# Reshaping a nanobody against an Exiguobacterium lipocalin-like protein

The starting design is a 120-residue nanobody set against a lipocalin-like domain-containing protein from Exiguobacterium. Every structure and binding outcome here is computed rather than measured.

Target: MKGWQFNKGESGEKFPDEMAWALFCTVEPKRMDATLPFYYDESVFRFSNGSESFYFKVSPSYHEFEVNVKDERGELLYYQLLRTVGKVEVLEDRRDHGELLIVMSEDRDRTVTTIELTVRPRFRVLVKEHYV

Starting binder: EVQLLESGGGEVQPGGSLRLSCAASGFTVSSDVMSWYRQAPGKQREWVSVISPGGFTSYAESVKGRFTISRDNAKNTLYLQMSSLRAEDTAVYYCAKRPRGGSSSQLHYWGQGTLVTVKP

Here is the predicted structure of the unmutated complex.
């Protein structure tokens, strides 16, 4: 129940702020327009865990998150462009374990999809569909 | 085709008010991140205000409390209500649409701009 629940509270959106993303990704974002507040901007993070390389593109005000993961040879392991993200939450942000929870918007009040994305020590993704 | 057409600029005395309009075509204003920017002579273009699809708004500190961004979805039009105008608000004002997801050769869609001059 906890973690997948979409909160329509004060802002109506639940994305990490710029500092939380930069800490998690261990890099500063490349901003499309750094004069905009982060929430309204599009930001790209490119980083590695030593084994896999990650590309994150985050557009909080559009509820969009794009992820691309490649192995050491540059071969694609995972790609997803998500256009209906309800919430992104940092589950763990340690040197030895970094993990996000992505909660999609509810599908017609019937289901919600969660994606647990691990970036450290190695890439792992777990996709689950839940009845609500 | 995305098109943005600003209007409503003009000369105004300090302390005065103007309302800028941005008529949009080729997309639905309420579904995109829409912004106002301005560029004074010899300066870089700067963000002024922004509105999200969900209706959340933010303002540059220099205009907070004086400017209000809004939209009329039936007219597909974005507005900037400016009040308590100051000399430093003199600029060409631009309406902008942020592109959606994926890589793009176009970072923003811009209008032609409308000139606001605040003179004593």
């Amino acid at each position: 129940m906890k973690g997948w629940q979409f909160n329509k509270g004060e802002s109506g959106e639940k994305f990490p702020d710029e500092m939380a993303w930069a800490l998690f990704c261990t890099v500063e974002p490349k901003r499309m327009d750094a004069t905009l507040p982060f929430y309204y901007d599009e930001s790209v993070f490119r980083f590695s865990n030593g084994s896999e390389s990650f590309y994150f593109k985050v557009s909080p005000s559009y509820h969009e998150f794009e992820v691309n993961v490649k192995d050491e040879r540059g071969e694609l392991l995972y790609y997803q462009l998500l256009r209906t993200v309800g919430k992104v939450e940092v589950l763990e942000d340690r040197r030895d374990h970094g993990e996000l929870l992505i909660v999609m918007s509810e599908d017609r009040d019937r289901t919600v999809t969660t994606i647990e994305l691990t970036v450290r020590p190695r890439f792992r993704v777990l996709v689950k569909e839940h009845y609500v | 085709e995305v098109q943005l057409l600003e209007s409503g600029g003009g000369e105004v005395q300090p302390g005065g008010s103007l309302r800028l309009s941005c008529a949009a075509s080729g997309f639905t204003v309420s579904s995109d991140v829409m912004s106002w920017y301005r560029q004074a002579p010899g300066k870089q273009r700067e963000w002024v205000s922004v509105i999200s699809p969900g209706g959340f708004t933010s303002y540059a500190e220099s205009v907070k409390g004086r400017f209000t961004i809004s939209r009329d979805n039936a007219k597909n039009t974005l507005y900037l209500q400016m009040s308590s105008l100051r000399a430093e608000d003199t600029a060409v004002y631009y309406c902008a649409k942020r592109p959606r997801g994926g890589s793009s050769s176009q970072l923003h869609y811009w209008g032609q701009g409308t000139l606001v001059t605040v003179k004593p």

Numbering runs sequentially along each chain. The binder's three variable loops, CDR1 to CDR3, converge on target Tyr62 through Val33, Pro53, Arg98 and Arg100, while its Val50, Ser52 and Ser58 meet target Tyr40. In the binder's framework, Trp47 lies against target Thr35, Leu36 and Pro37, and Tyr37 hydrogen-bonds to target Asp33.

## 1. F56I

Problem: In predicted binding, is F56I an improvement or a regression over the start?

Solution: An improvement. In CDR2, Phe56 rests on target Ser11 and Glu13. Isoleucine instead meets target Tyr39 and makes a backbone hydrogen bond to Tyr40. That aromatic patch probably suits a hydrophobic residue better. This variant becomes the baseline.

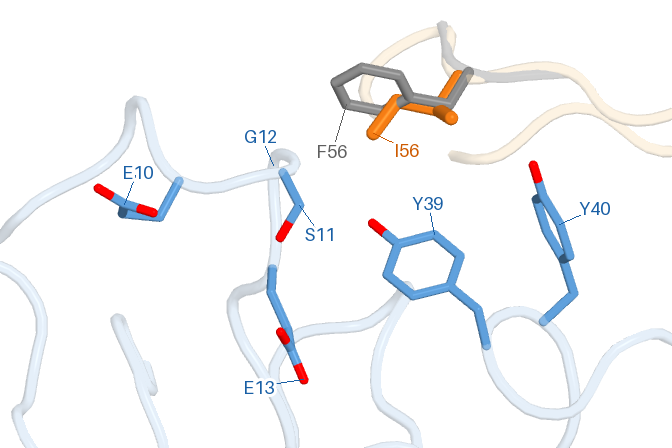
F56I near target Ser11, Glu13, Tyr39 and Tyr40, with the old side chain gray, the new one orange and target residues blue. Here and below, any dashes link polar atoms that lie close in one sampled model; the text counts only contacts that most of the models share.

## 2. V33W/P99S

Problem: Could V33W/P99S boost binding?

Solution: No, predicted binding drops sharply, with no reliable pose. CDR1's Val33 sits against target Tyr40 and Tyr62, while CDR3's Pro99 grazes target Met32 and Tyr62. Tryptophan may crowd the tyrosines, though either change could be responsible.

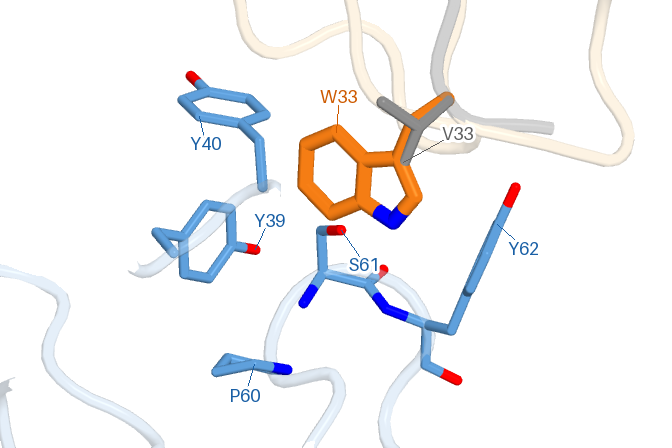
V33W laid onto the earlier pose, near target Tyr40 and Tyr62.

## 3. R98L

Problem: How does R98L alter the modelled interaction?

Solution: Its strength stays about the same. CDR3's Arg98 hydrogen-bonds to target Ser59 and the backbone of Tyr40 and Asp41. Leucine loses these bonds but keeps target Met32 and adds Leu36, while binder His108 gains contact with target Asp33. The trade seems even, and the baseline keeps arginine.

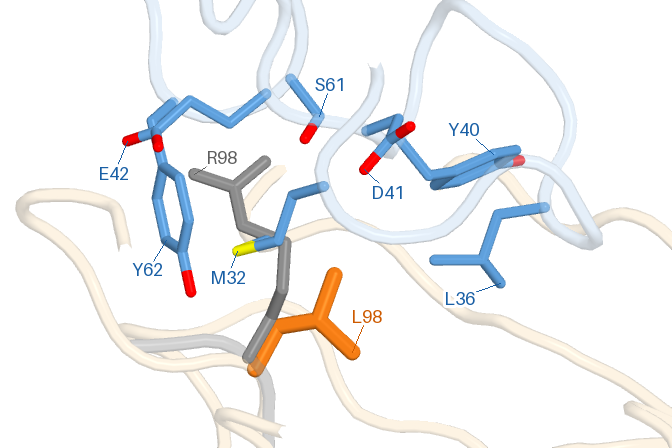
R98L among target Met32, Leu36, Tyr40 and Asp41.

## 4. R100Y

Problem: Would R100Y be a stronger or a weaker candidate?

Solution: Much weaker, the prediction suggests. Binder Arg100 leans on target Tyr62 and forms a salt bridge with Glu64. Neutral tyrosine cannot replace that charge pairing, which may explain why no convincing pose emerges.

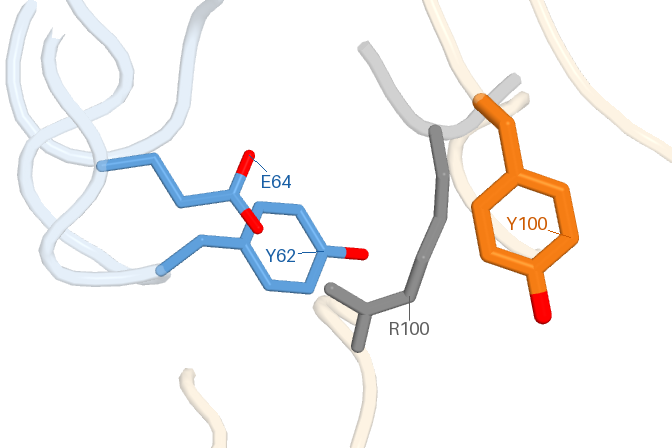
R100Y beside target Tyr62 and Glu64.

## 5. P53A/G101K

Problem: Is P53A/G101K an improvement or a regression over the baseline?

Solution: A large predicted regression, leaving the binder's placement uncertain. Binder Pro53 contacts target Tyr62, and Gly101 brushes target Glu42 and Arg83. Replacing rigid proline or flexible glycine could reshape a loop, but their effects cannot be separated.

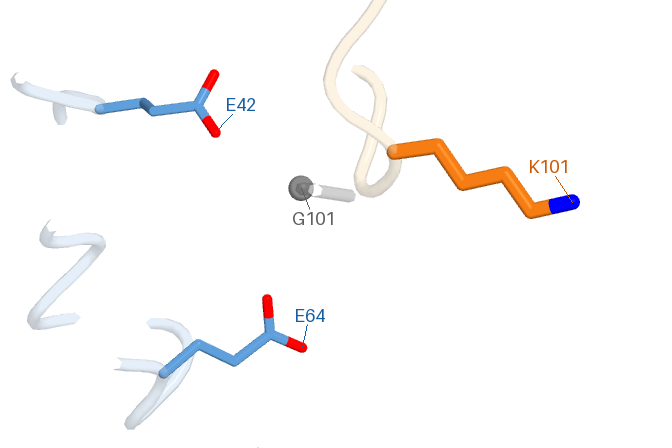
G101K near target Glu42 and Glu64.

## 6. S103L

Problem: Could S103L tighten the binder's hold?

Solution: No, predicted binding stays level. CDR3's Ser103 has no lasting target contact, and leucine only skims target Lys57, probably burying too little surface to matter. Serine stays.

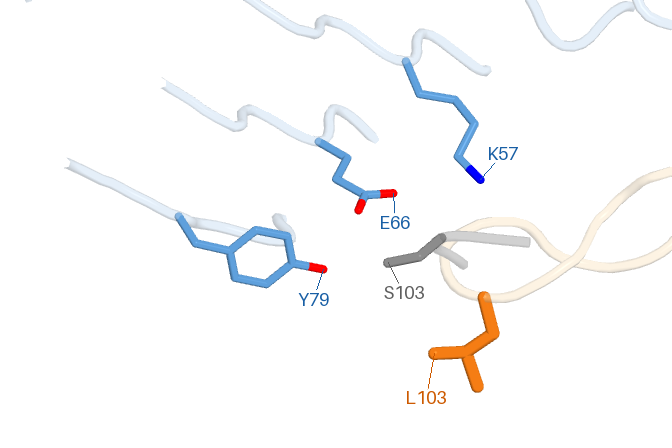
S103L with target Lys57, Glu66 and Tyr79.

## 7. V50Y/S52P

Problem: What does V50Y/S52P do to the interaction?

Solution: The modelled interaction is greatly diminished, with no dependable pose. Binder Val50 and Ser52 both rest on target Tyr40. A bulky ring might crowd it, or proline might distort CDR2.

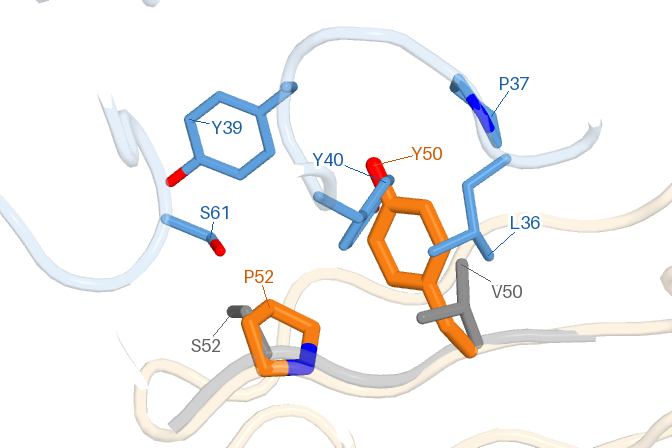
V50Y/S52P laid onto the earlier pose, near target Leu36, Tyr39 and Tyr40.

## 8. S52L

Problem: Would S52L make a stronger or a weaker candidate?

Solution: Far weaker, by prediction. Small Ser52 fits beside target Tyr40, whereas with leucine the binder cannot be placed reliably. Space here appears limited.

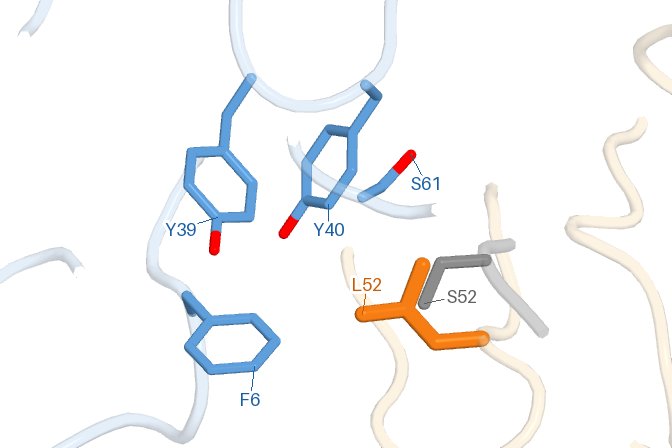
S52L beside target Tyr39, Tyr40 and Ser61.

## 9. I51Y

Problem: For binding, is I51Y an improvement or a regression?

Solution: A predicted regression. Both isoleucine and tyrosine at this CDR2 position only graze target Tyr40, so the contacts do not explain the loss.

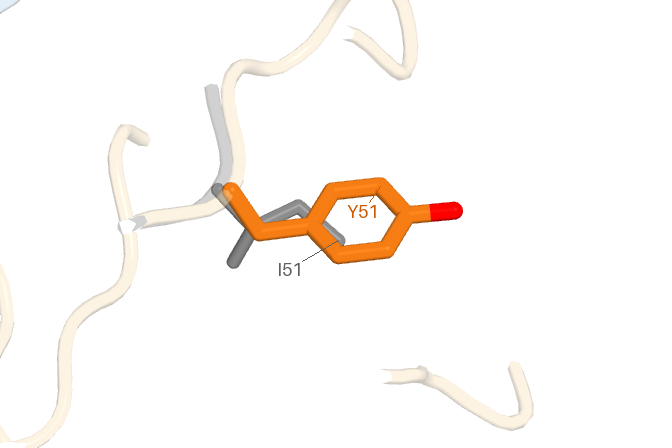
I51Y, with no target residue close enough to draw.

## 10. D32N/S104P

Problem: Could D32N/S104P boost binding?

Solution: Yes, predicted binding rises. CDR1's Asp32 hardly reaches target Tyr62, but neutral asparagine hydrogen-bonds to it. Binder position 104 has no steady target contact either way. The new bond is a plausible cause, although proline could also stiffen CDR3. Both changes join F56I in the baseline.

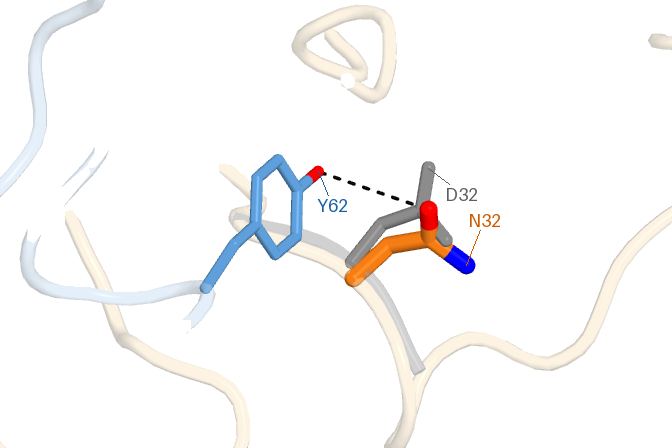
D32N beside target Tyr62.

## 11. P53H/R98S

Problem: How does P53H/R98S alter the interaction?

Solution: It is severely diminished in the prediction, and no trustworthy pose remains. Binder Pro53 touches target Tyr62, and Arg98's polar network now includes a salt bridge to target Glu42. Serine is probably too short to replace arginine, and histidine may fit poorly, but neither is tested alone.

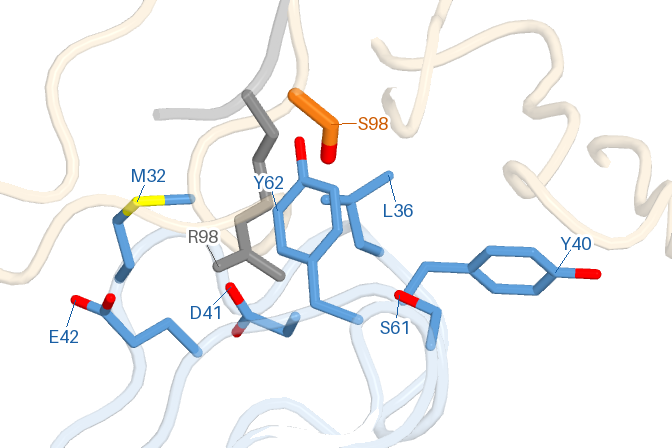
R98S laid onto the earlier pose, among target Met32, Asp41, Glu42 and Tyr62.

## 12. V50F

Problem: Would V50F be a stronger or a weaker binder?

Solution: Much weaker, as modelled. Binder Val50 contacts target Leu36 and Tyr40, while phenylalanine meets Tyr39, Tyr40 and Ser61 in a shifted pose. Binder Ser35 gains a hydrogen bond to target Tyr40, but binder Asn32 and Tyr37 lose theirs, and Trp47 leaves target Leu36. The ring seems to lever the binder out of place.

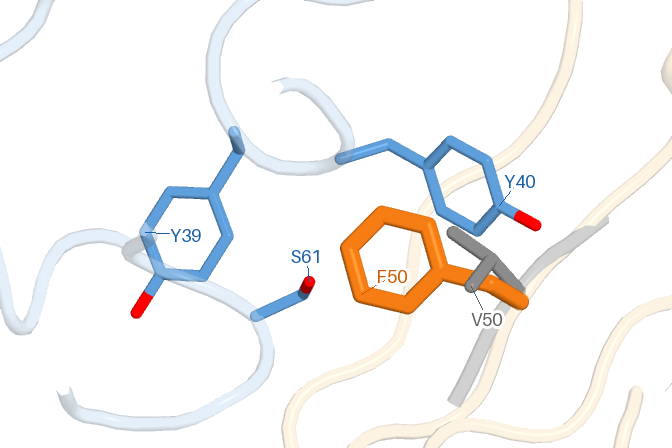
V50F near target Tyr39, Tyr40 and Ser61, with the old binder laid onto the new pose.

## 13. P99Y/H108E

Problem: Is P99Y/H108E an improvement or a regression?

Solution: A steep predicted regression, without a credible pose. In the baseline, binder Pro99 rests on target Met32 and His108 hydrogen-bonds to target Asp33. Glutamate could repel that aspartate, and losing proline could loosen CDR3.

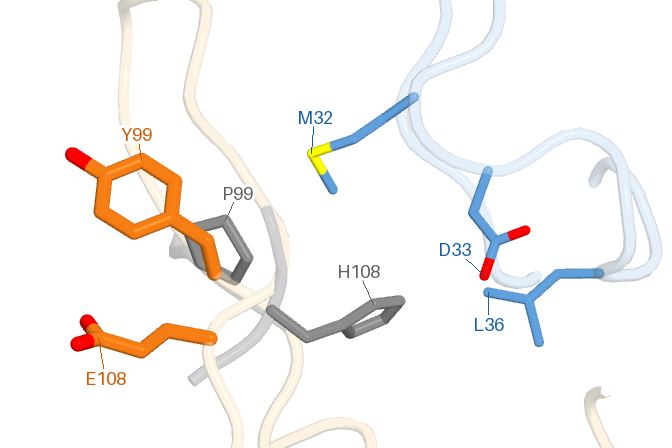
P99Y/H108E near target Met32, Asp33 and Leu36.

## 14. V50D

Problem: Could V50D strengthen binding?

Solution: No, it is expected to reduce binding. The binder adopts a different pose, trading valine's packing against target Leu36 and Tyr40 for a glancing touch on Tyr40. A charge is probably costly in this hydrophobic spot.

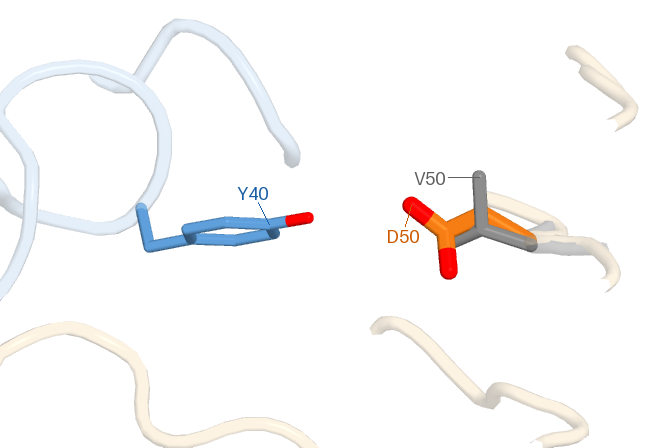
V50D near target Tyr40, with the old binder laid onto the new pose.

## 15. R98F

Problem: How does R98F affect the interaction?

Solution: The predicted interaction is greatly enhanced. Phenylalanine gives up arginine's polar side-chain contacts, nestles against target Met32, Leu36 and Tyr40, and keeps the backbone hydrogen bond to Tyr62. Binder Ser58 gains a hydrogen bond to target Tyr40, while His108 loses its bond to target Asp33.

Leucine, on an earlier baseline, lacks the Tyr40 packing and only breaks even, so the larger ring probably fills this site better. R98F enters the baseline.

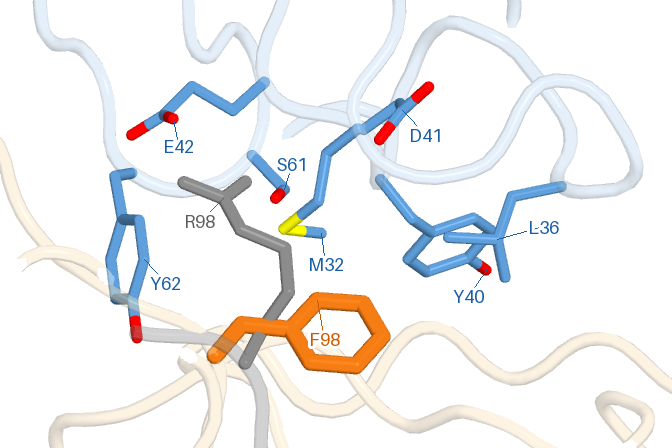
R98F among target Met32, Leu36, Tyr40 and Tyr62.

## 16. I56F/F98R

Problem: Would I56F/F98R be a stronger or a weaker candidate?

Solution: Far weaker, by prediction. Binder position 56 exchanges target Tyr39 and Tyr40 for Ser11. Arg98 recovers hydrogen bonds but loses the ring's packing against target Met32, Leu36 and Tyr40. Undoing both changes agrees with their separate gains, so the baseline stands.

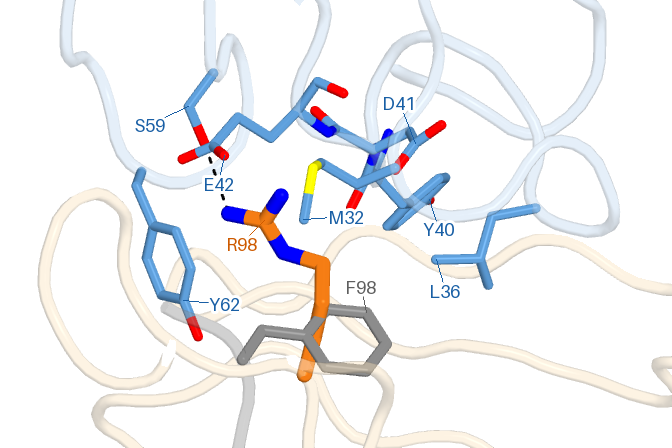
F98R among target Met32, Leu36, Tyr40 and Ser59.

## 17. V50E

Problem: Is V50E an improvement or a regression over the baseline?

Solution: A large predicted regression. Binder Val50 lies against target Tyr40, whereas glutamate hydrogen-bonds to Tyr39 and Tyr40 in a different pose. Those bonds apparently cannot repay the rearrangement.

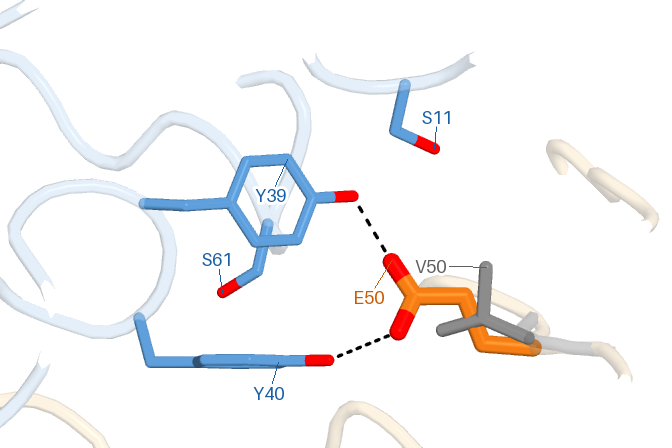
V50E near target Tyr39 and Tyr40, with the old binder laid onto the new pose.

## What this target wants

The best design carries D32N/F56I/R98F/S104P and is predicted to bind far better than the start, with a confidently modelled interface.

Final binder: EVQLLESGGGEVQPGGSLRLSCAASGFTVSSNVMSWYRQAPGKQREWVSVISPGGITSYAESVKGRFTISRDNAKNTLYLQMSSLRAEDTAVYYCAKFPRGGSPSQLHYWGQGTLVTVKP

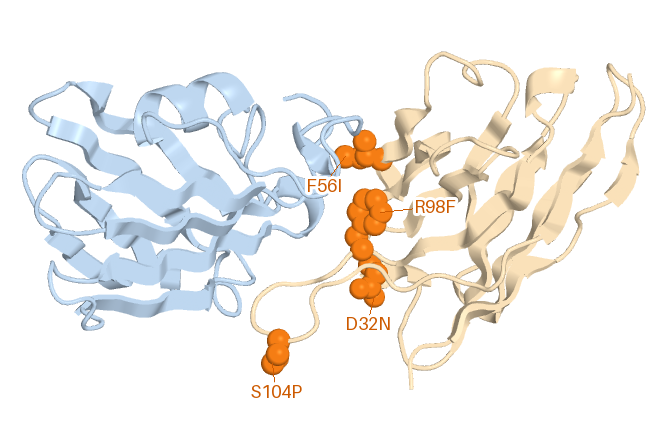
The final complex, with the target pale blue, the binder pale orange and the changed side chains as orange spheres.

The predictions favor a binder that surrounds target Tyr40 and Tyr62 and covers neighboring Met32 and Leu36. On the binder, that means an aromatic ring at 98, a branched hydrophobic residue at 56 facing target Tyr39, and compact Val50 and Ser52. Around them, binder Trp47 supplies packing, Tyr37 and Ser58 supply hydrogen bonds, and positive Arg100 pairs with target Glu64. Binder Asn32 adds a bond to target Tyr62, though its benefit is seen only alongside Pro104.

The predictions disfavor bulk at binder positions 50 and 52, negative charge at 50, and tyrosine at 51 or 100. They also lean toward keeping Val33, Pro53, Pro99, Gly101 and His108, although that evidence comes only from paired changes.